# Designing a minibinder for a site of rings and acids

Aromatic rings and carboxylates make awkward neighbours for a binder. Rings favor a close, nonpolar cover, while acids are costly to strip of water unless a polar partner replaces it. This site, on a gamma-glutamylcyclotransferase AIG2-like domain-containing protein from Flavobacteriaceae, presented both to a 78-residue minibinder.

Target sequence: MNTDYLFVYGTLLQNVNNNMSAFLRAQATVISKGYFIGKLYKISWFPGDVLSNNETHKVYGTLVQLNTTKTIFDVLDDYEGFNANKPKESLFIRKKVTVFANNNHVYNAWVYLYNQKVNQQNRIVSGDFLKDAQS

Starting binder: MKTLPEEIYEAIKDLLDLPPIPDNSIDAILILNFKNGKKVELEFIGDYVKIIFSDGSVKKEKKYGIGKIIRLILNYLN

Backbone model:
Amino acid sequence: MNTDYLFVYGTLLQNVNNNMSAFLRAQATVISKGYFIGKLYKISWFPGDVLSNNETHKVYGTLVQLNTTKTIFDVLDDYEGFNANKPKESLFIRKKVTVFANNNHVYNAWVYLYNQKVNQQNRIVSGDFLKDAQS
Amino acid sequence: MKTLPEEIYEAIKDLLDLPPIPDNSIDAILILNFKNGKKVELEFIGDYVKIIFSDGSVKKEKKYGIGKIIRLILNYLN
Repeated sequence: MNTDYLFVYGTLLQNVNNNMSAFLRAQATVISKGYFIGKLYKISWFPGDVLSNNETHKVYGTLVQLNTTKTIFDVLDDYEGFNANKPKESLFIRKKVTVFANNNHVYNAWVYLYNQKVNQQNRIVSGDFLKDAQS
Repeated sequence: MKTLPEEIYEAIKDLLDLPPIPDNSIDAILILNFKNGKKVELEFIGDYVKIIFSDGSVKKEKKYGIGKIIRLILNYLN
């Protein structure tokens, strides 16, 4: 059947709402850790990321394979505030990006990109939200 | 300096995990007053949030759709 990949870089697997983390874990299989070319920012108690043209900018996270994409995206889009009919009004936008996985494979995966103004002083230079929380 | 989406997220943060009251009663009410004079009331009822805008319009959304709820509030404020 149709198989989609999702790249998770923030609190979605460890999110404030345990029901959402449990929902995603039930619908997805962890494939590998990895990164995409982008910049990571602290927005509030959660991160947001944007694309970058600079290959040294990396956003680290977890690549998952989605078992049933149709119903998963209905739920995730509402959680992230993505409206495909009005993308400019969306809080996050879902786009496909190239993910460089630690298993030495390259995947084309969905990611939620932050679609509001960012403060450059809040950039997480390491590109790893969970690692910075552990420091 | 926090952006408006950040401030709305912070205000709602602790209400997302409230246990529901079994008899379909309101678990919590949050009233957001904005500088432009607009007001939004959020009534948390079980798995749902009733969003009451000061223009009289009302929406009912699932609580886990927090991004959609915030997007709706931001669109109302524009």

All structures were computed, and every effect came from comparing modelled interfaces, with nothing measured. Each mutant was built on the best design so far, called the reference, and judged against it.

## 1. p.Asp17Arg

Binder Asp17, in helix 1, only grazed target Asn17. Against the target, p.Asp17Arg was a predicted regression from the reference. The mutant could not be placed with confidence. Reversing the charge may have mattered, but so faint a contact explained little.

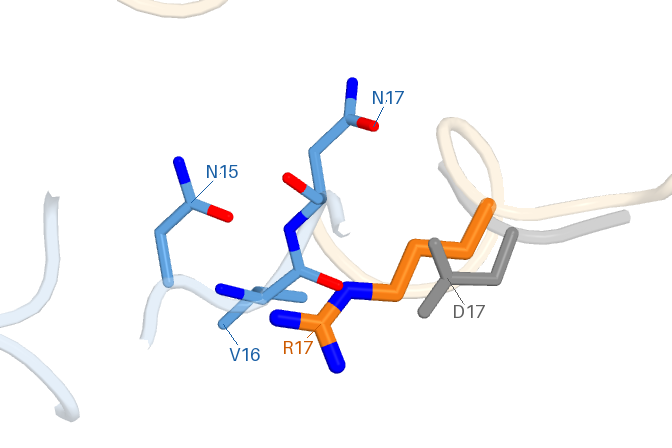
The p.Asp17Arg mutant laid onto the earlier pose near target Asn15, Val16 and Asn17, with the old side chain gray, the new one orange and target residues blue. These views use one predicted model apiece and draw its polar contacts as dashes; the discussion ignores those that don't recur across predictions.

## 2. p.Arg71Ala

Binder Arg71, in helix 2, hydrogen-bonded to the backbone of target Gly81 and lay against Asn83 and Glu89. With p.Arg71Ala, predicted affinity increased, and this became the reference.

Alanine just brushed target Gly81, Glu89 and Leu91, while binder Asn75 gained a hydrogen bond to the Glu89 backbone. Arginine's bulk and flexibility may have cost more than its bond repaid.

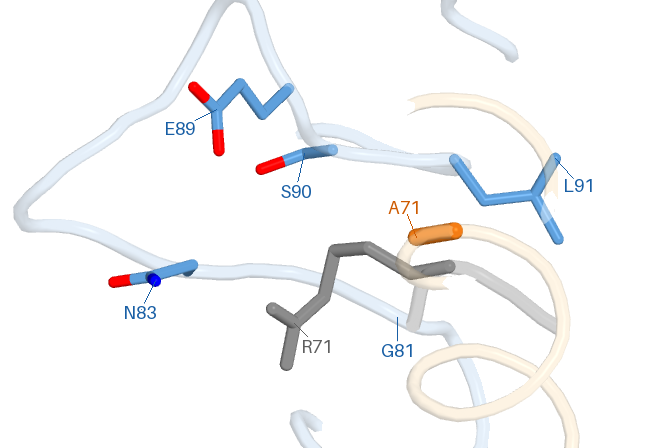
The p.Arg71Ala swap beside target Gly81, Asn83, Glu89 and Leu91.

## 3. p.Ile66Phe

Binder Ile66, in helix 2, rested on target Tyr79. Modelled on the target, p.Ile66Phe was a probable impairment.

Phenylalanine still packed against Tyr79, and binder Tyr9 gained a hydrogen bond to target Trp45. In these surroundings the larger ring found no additional partner, perhaps for lack of room.

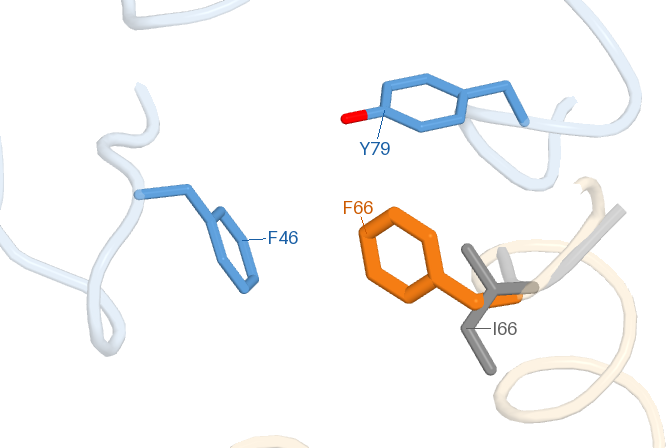
The p.Ile66Phe swap with target Phe46 and Tyr79.

## 4. p.Leu74Pro

Binder Leu74, in helix 2, made glancing contact with target Leu91 and Gln116. The p.Leu74Pro mutant was predicted to fall far behind the reference. No reliable pose emerged. Proline lacks the amide hydrogen a helix needs, so it probably distorted this one.

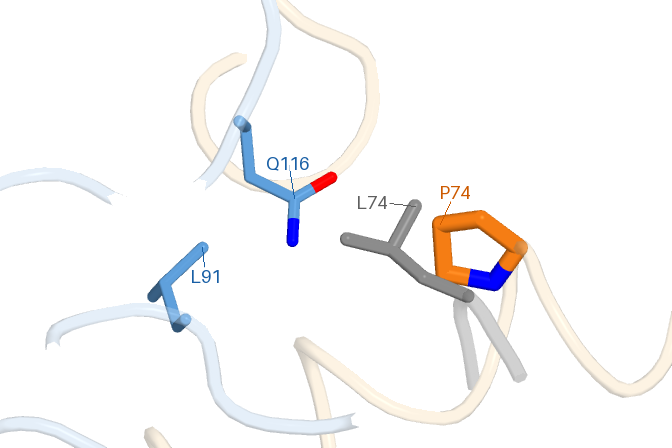
The p.Leu74Pro mutant overlaid on the earlier pose, near target Leu91 and Gln116.

## 5. p.Pro5Glu/p.Ala71Arg

Binder Pro5, in helix 1, sat against target Gln116, and binder Ala71 skimmed Gly81, Glu89 and Leu91. With both swaps, predicted affinity dropped sharply.

The complex had no convincing arrangement. The starting design had docked with Arg71, which cast suspicion on the new acid, although this pair could not separate the effects.

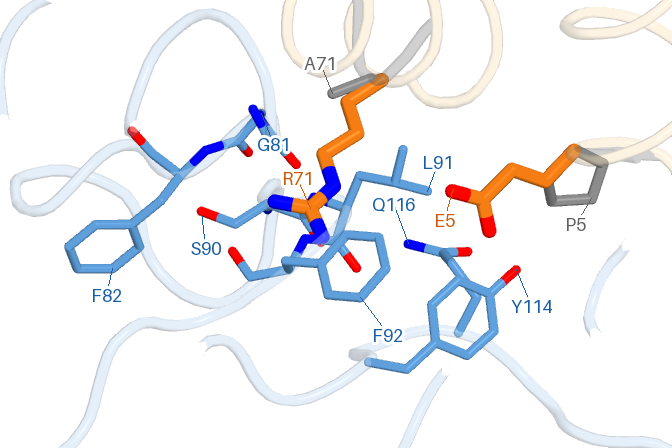
The p.Pro5Glu/p.Ala71Arg mutant overlaid on the earlier pose, with target Gly81, Leu91, Tyr114 and Gln116.

## 6. p.Gly67Arg

Binder Gly67, in helix 2, formed a backbone-to-backbone hydrogen bond with target Tyr79. For p.Gly67Arg, the model indicated a severe impairment. Its placement was uncertain. Where main chains approach this closely, a long side chain probably has nowhere to go.

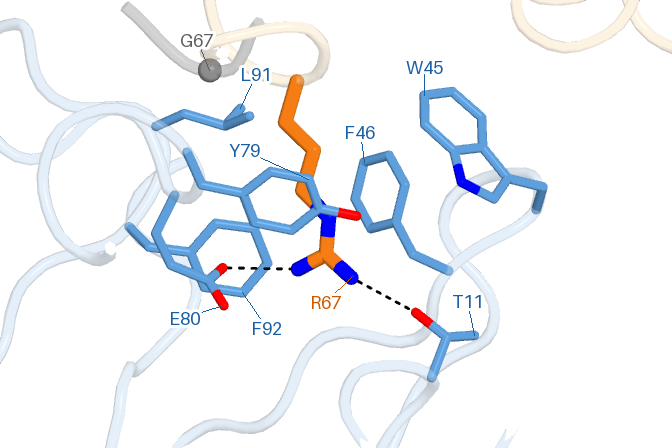
The p.Gly67Arg swap among target Trp45, Phe46, Tyr79, Glu80 and Leu91.

## 7. p.Lys13Arg

Binder Lys13, in helix 1, lay against target Trp45. The p.Lys13Arg mutant showed essentially no predicted change from the reference, and lysine stayed.

Arginine kept the contact. Both offer an indole ring a long aliphatic stem and a positive tip, which may explain the tie.

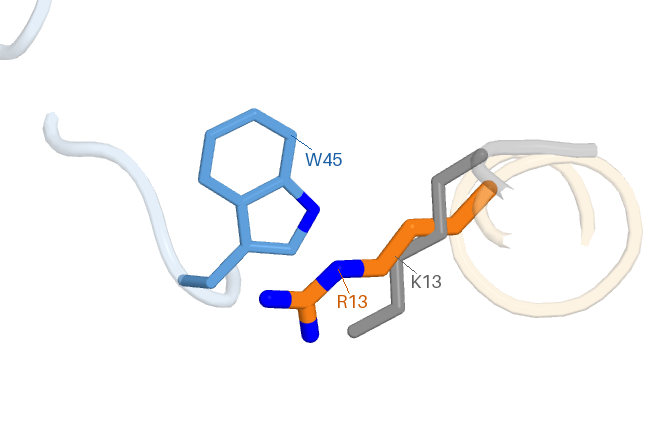
The p.Lys13Arg swap beside target Trp45.

## 8. p.Tyr9Ala

Binder Tyr9, in helix 1, packed against target Phe46. As a result of p.Tyr9Ala, computed affinity rose, and the swap was carried forward.

Alanine still touched Phe46 and added a backbone hydrogen bond to target Trp45, which binder Ile66 now reached too. Removing the ring apparently let the tryptophan settle closer.

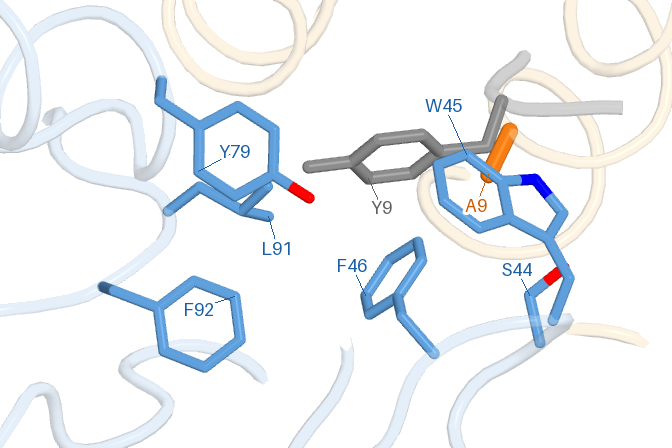
The p.Tyr9Ala swap with target Ser44, Trp45, Phe46 and Leu91.

## 9. p.Lys13Leu/p.Lys68Arg

Binder Lys13 leaned on target Trp45. Binder Lys68, in helix 2, packed against target Asp78 and shared a backbone hydrogen bond with it. Together, the swaps were a probable major impairment.

Both new residues kept those contacts, leaving the drop unexplained. Neither swap could be blamed individually.

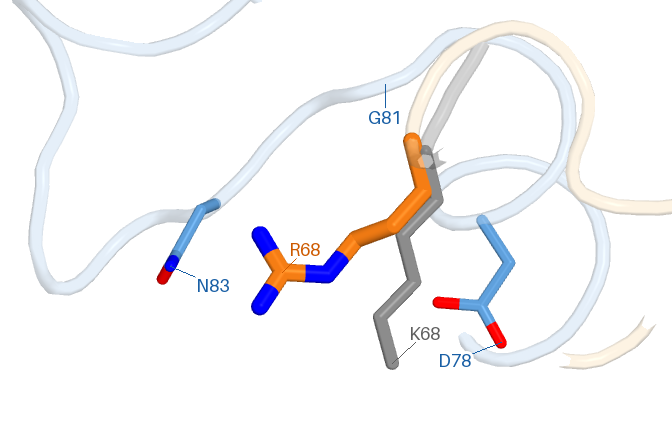
The p.Lys68Arg swap near target Asp78, Gly81 and Asn83.

## 10. p.Tyr64Phe/p.Asn75Trp

Binder Tyr64, in a loop, covered target Met20 and Val75, while binder Asn75, in helix 2, touched target Glu89. The double mutant was a predicted step back from the reference.

Phenylalanine kept its partners and added target Asn19, and tryptophan stayed against Glu89. Either the lost hydroxyl or the large ring beside an acid could have been responsible.

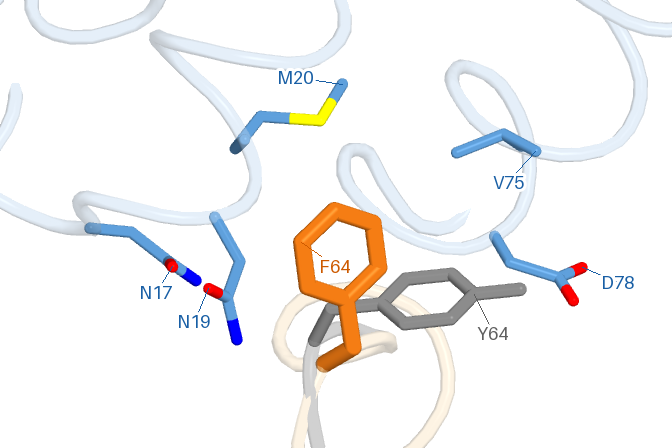
The p.Tyr64Phe swap with target Asn19, Met20, Val75 and Asp78.

## 11. p.Lys68Ala

Binder Lys68 met target Asp78 through both packing and a backbone hydrogen bond. With p.Lys68Ala, predicted affinity decreased.

Alanine preserved both interactions. The likely loss was the long, positive side chain, which can complement an acidic surface even without a direct salt bridge.

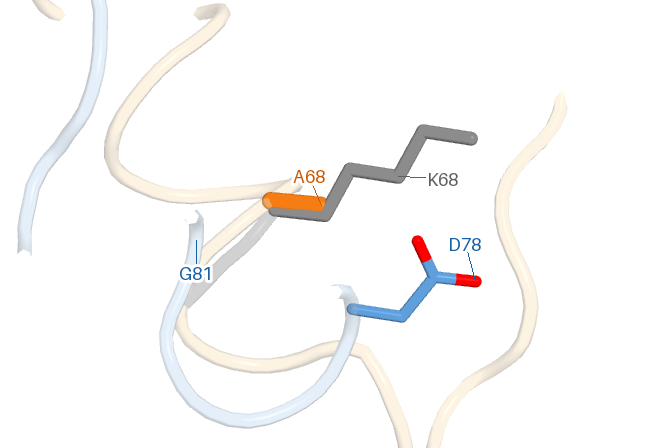
The p.Lys68Ala swap beside target Asp78 and Gly81.

## 12. p.Ala9Val

Binder Ala9 touched target Phe46 and bonded through its backbone to Trp45. On the target, p.Ala9Val was computed to be a serious impairment.

No dependable pose was found. Valine branches right beside the backbone and suits helices less well, so it may have obstructed the close approach that alanine allowed.

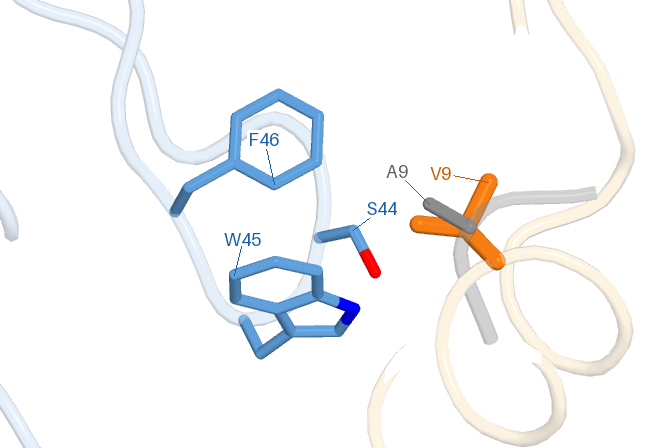
The p.Ala9Val mutant overlaid on the earlier pose, with target Ser44, Trp45 and Phe46.

## 13. p.Glu6Phe

Binder Glu6, in helix 1, lay along target Ile43 and Ser44. The p.Glu6Phe mutant was predicted to be about level with the reference and was not adopted.

Phenylalanine touched the same residues. Such different chemistry performing alike suggested a permissive position at the rim.

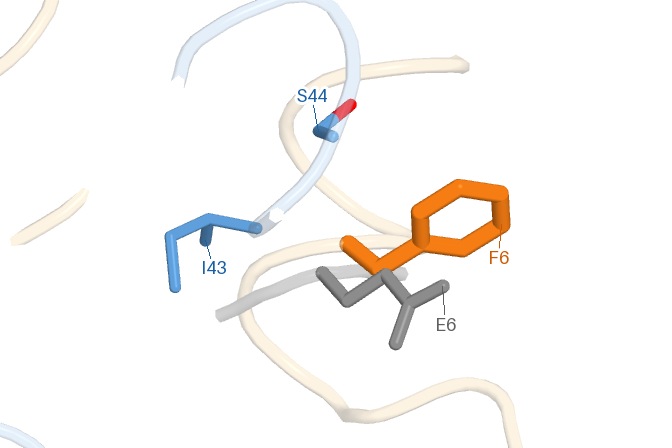
The p.Glu6Phe swap beside target Ile43 and Ser44.

## 14. p.Tyr64Ala/p.Gly67Tyr

Binder Tyr64 covered target Met20 and Val75, and binder Gly67 bonded to the Tyr79 backbone. After these swaps, modelled affinity fell steeply.

Ala64 only brushed target Tyr79, while Tyr67 pressed against target Phe46, Tyr79, Glu80, Leu91 and Phe92. Binder Glu6 gained a hydrogen bond to target Asn122, and binder Leu16 met Trp45. However, the binder lost its backbone bonds to Trp45, Asp78 and Tyr79, along with Ile66's packing on Tyr79. The new ring may have wedged the chains apart, though removing the old one could also have hurt.

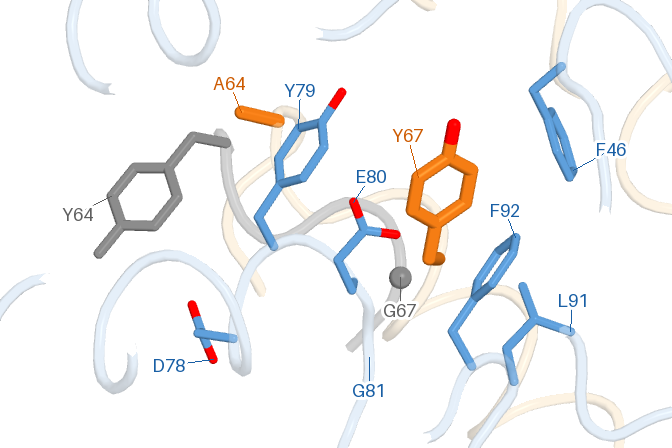
The p.Tyr64Ala/p.Gly67Tyr swaps with target Phe46, Asp78, Tyr79, Glu80, Leu91 and Phe92.

## 15. p.Glu10Val

Binder Glu10, in helix 1, lightly touched target Ser44 and Trp45. For p.Glu10Val, the prediction was a probable impairment.

Valine packed against target Ile43 and Phe46, but the binder had taken a different pose. The nonpolar side chain may have favored an arrangement that fitted less well overall.

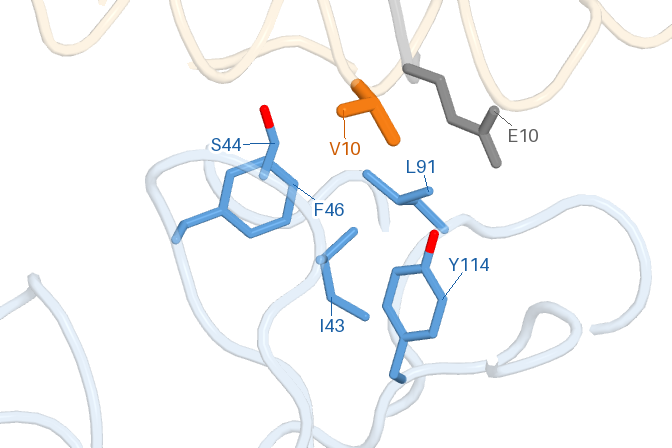
The p.Glu10Val swap near target Ile43, Ser44 and Phe46, with the old binder laid onto the new pose.

## 16. p.Asn75Asp

Binder Asn75 rested against target Glu89. The p.Asn75Asp mutant was a computed regression from the reference.

Aspartate kept the contact but put a negative charge close to the glutamate. With the shape almost unchanged, repulsion was the likeliest cause.

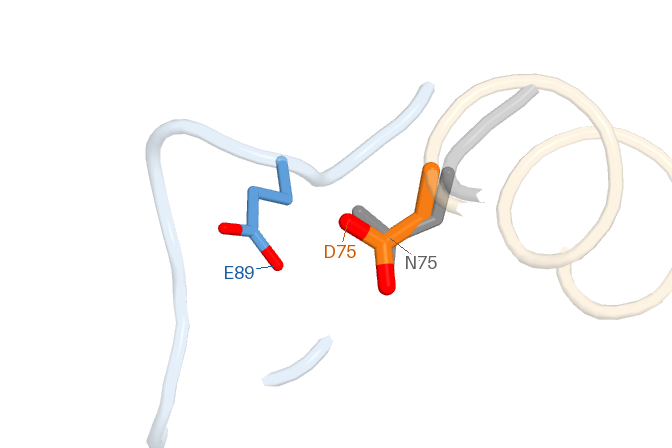
The p.Asn75Asp swap beside target Glu89.

## 17. p.Pro5Ile/p.Ile66Phe

Binder Pro5 touched target Gln116, and binder Ile66 lay against target Trp45 and Tyr79. With this pair, predicted affinity increased, and both swaps entered the reference.

Ile5 stayed on Gln116, while Phe66 contacted target Trp45, Phe46 and Tyr79. Binder Lys68 gained a salt bridge to target Asp78, and binder Ala9 lost contact with Phe46.

The same phenylalanine had fared worse in mutant 3, when binder Tyr9 was present. Trimming that tyrosine may have made room for it, but Ile5 could equally have supplied the gain.

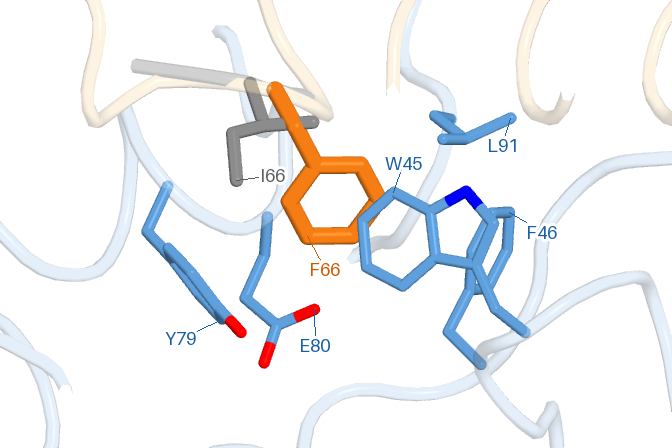
The p.Ile66Phe swap among target Trp45, Phe46, Tyr79 and Leu91.

## 18. p.Ile5Glu

Binder Ile5 packed against target Gln116. Modelled on the target, p.Ile5Glu was a large impairment.

Glutamate made only fleeting contact with target Tyr114, Gln116 and Lys117. Echoing mutant 5, this suggested that the position preferred a compact, nonpolar residue to a water-seeking acid.

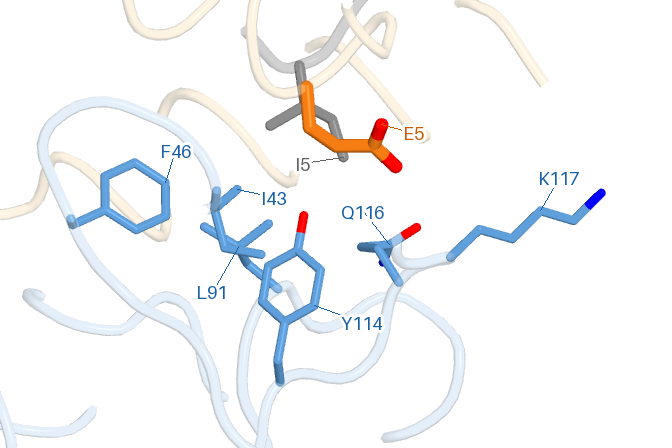
The p.Ile5Glu swap near target Tyr114, Gln116 and Lys117.

## 19. p.Lys13Val/p.Lys68Gly

Binder Lys13 lay on target Trp45, while binder Lys68 engaged target Asp78 by packing, a backbone bond and a salt bridge. The double mutant was predicted to trail the reference.

Val13 still touched Trp45, but Gly68 retained only the backbone bond. New packing of binder Glu6 on target Ser44 and binder Tyr64 on Asp78 did not compensate. Losing the salt bridge was a plausible cause, though valine's share remained unknown.

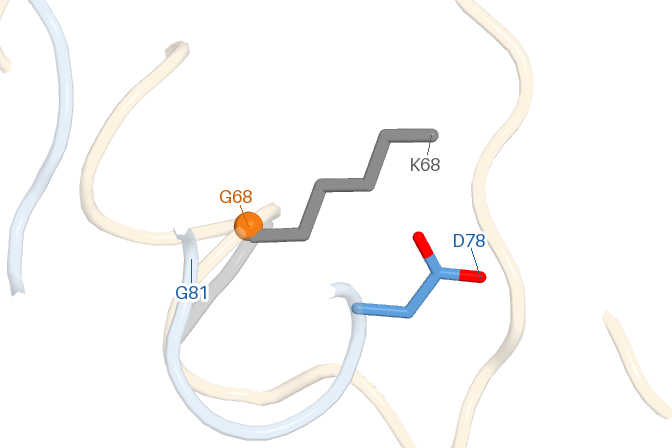
The p.Lys68Gly swap beside target Asp78 and Gly81.

## What this target wants

The best design was mutant 17, carrying p.Pro5Ile/p.Tyr9Ala/p.Ile66Phe/p.Arg71Ala. It was predicted to bind far better than the start, with a confidently modelled interface.

Final binder: MKTLIEEIAEAIKDLLDLPPIPDNSIDAILILNFKNGKKVELEFIGDYVKIIFSDGSVKKEKKYGFGKIIALILNYLN

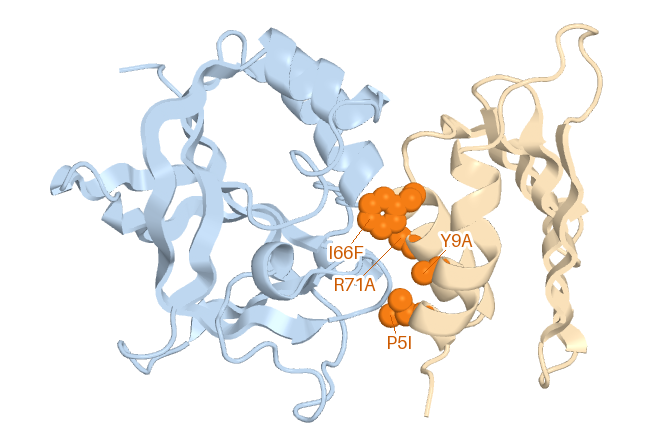
The final complex, with the target pale blue, the binder pale orange and side chains that differ from the start shown as orange spheres.

The predictions favored a close fit around target Trp45, Phe46 and Tyr79. Binder Ala9 bonded through its backbone to Trp45, with Lys13 and Leu16 packed against that ring; arginine served about as well at 13. Phe66 reached all three aromatics, though it was favored only alongside Ala9 and Ile5. Binder Ile70 covered target Phe46 and Leu91, Tyr64 covered Met20 and Val75, and nonpolar Ile5 met Gln116.

Along the acidic stretch, the models favored binder Gly67 for its backbone approach to target Tyr79, Lys68 opposite Asp78, a small alanine at 71 and neutral Asn75 against Glu89.

They argued against bulk at binder positions 9, 67 and 71, acids at 5 and 75, valine at 10, arginine at 17 and proline at 74. Across this site, leaving room for the backbones to meet appeared to matter more than adding large side chains.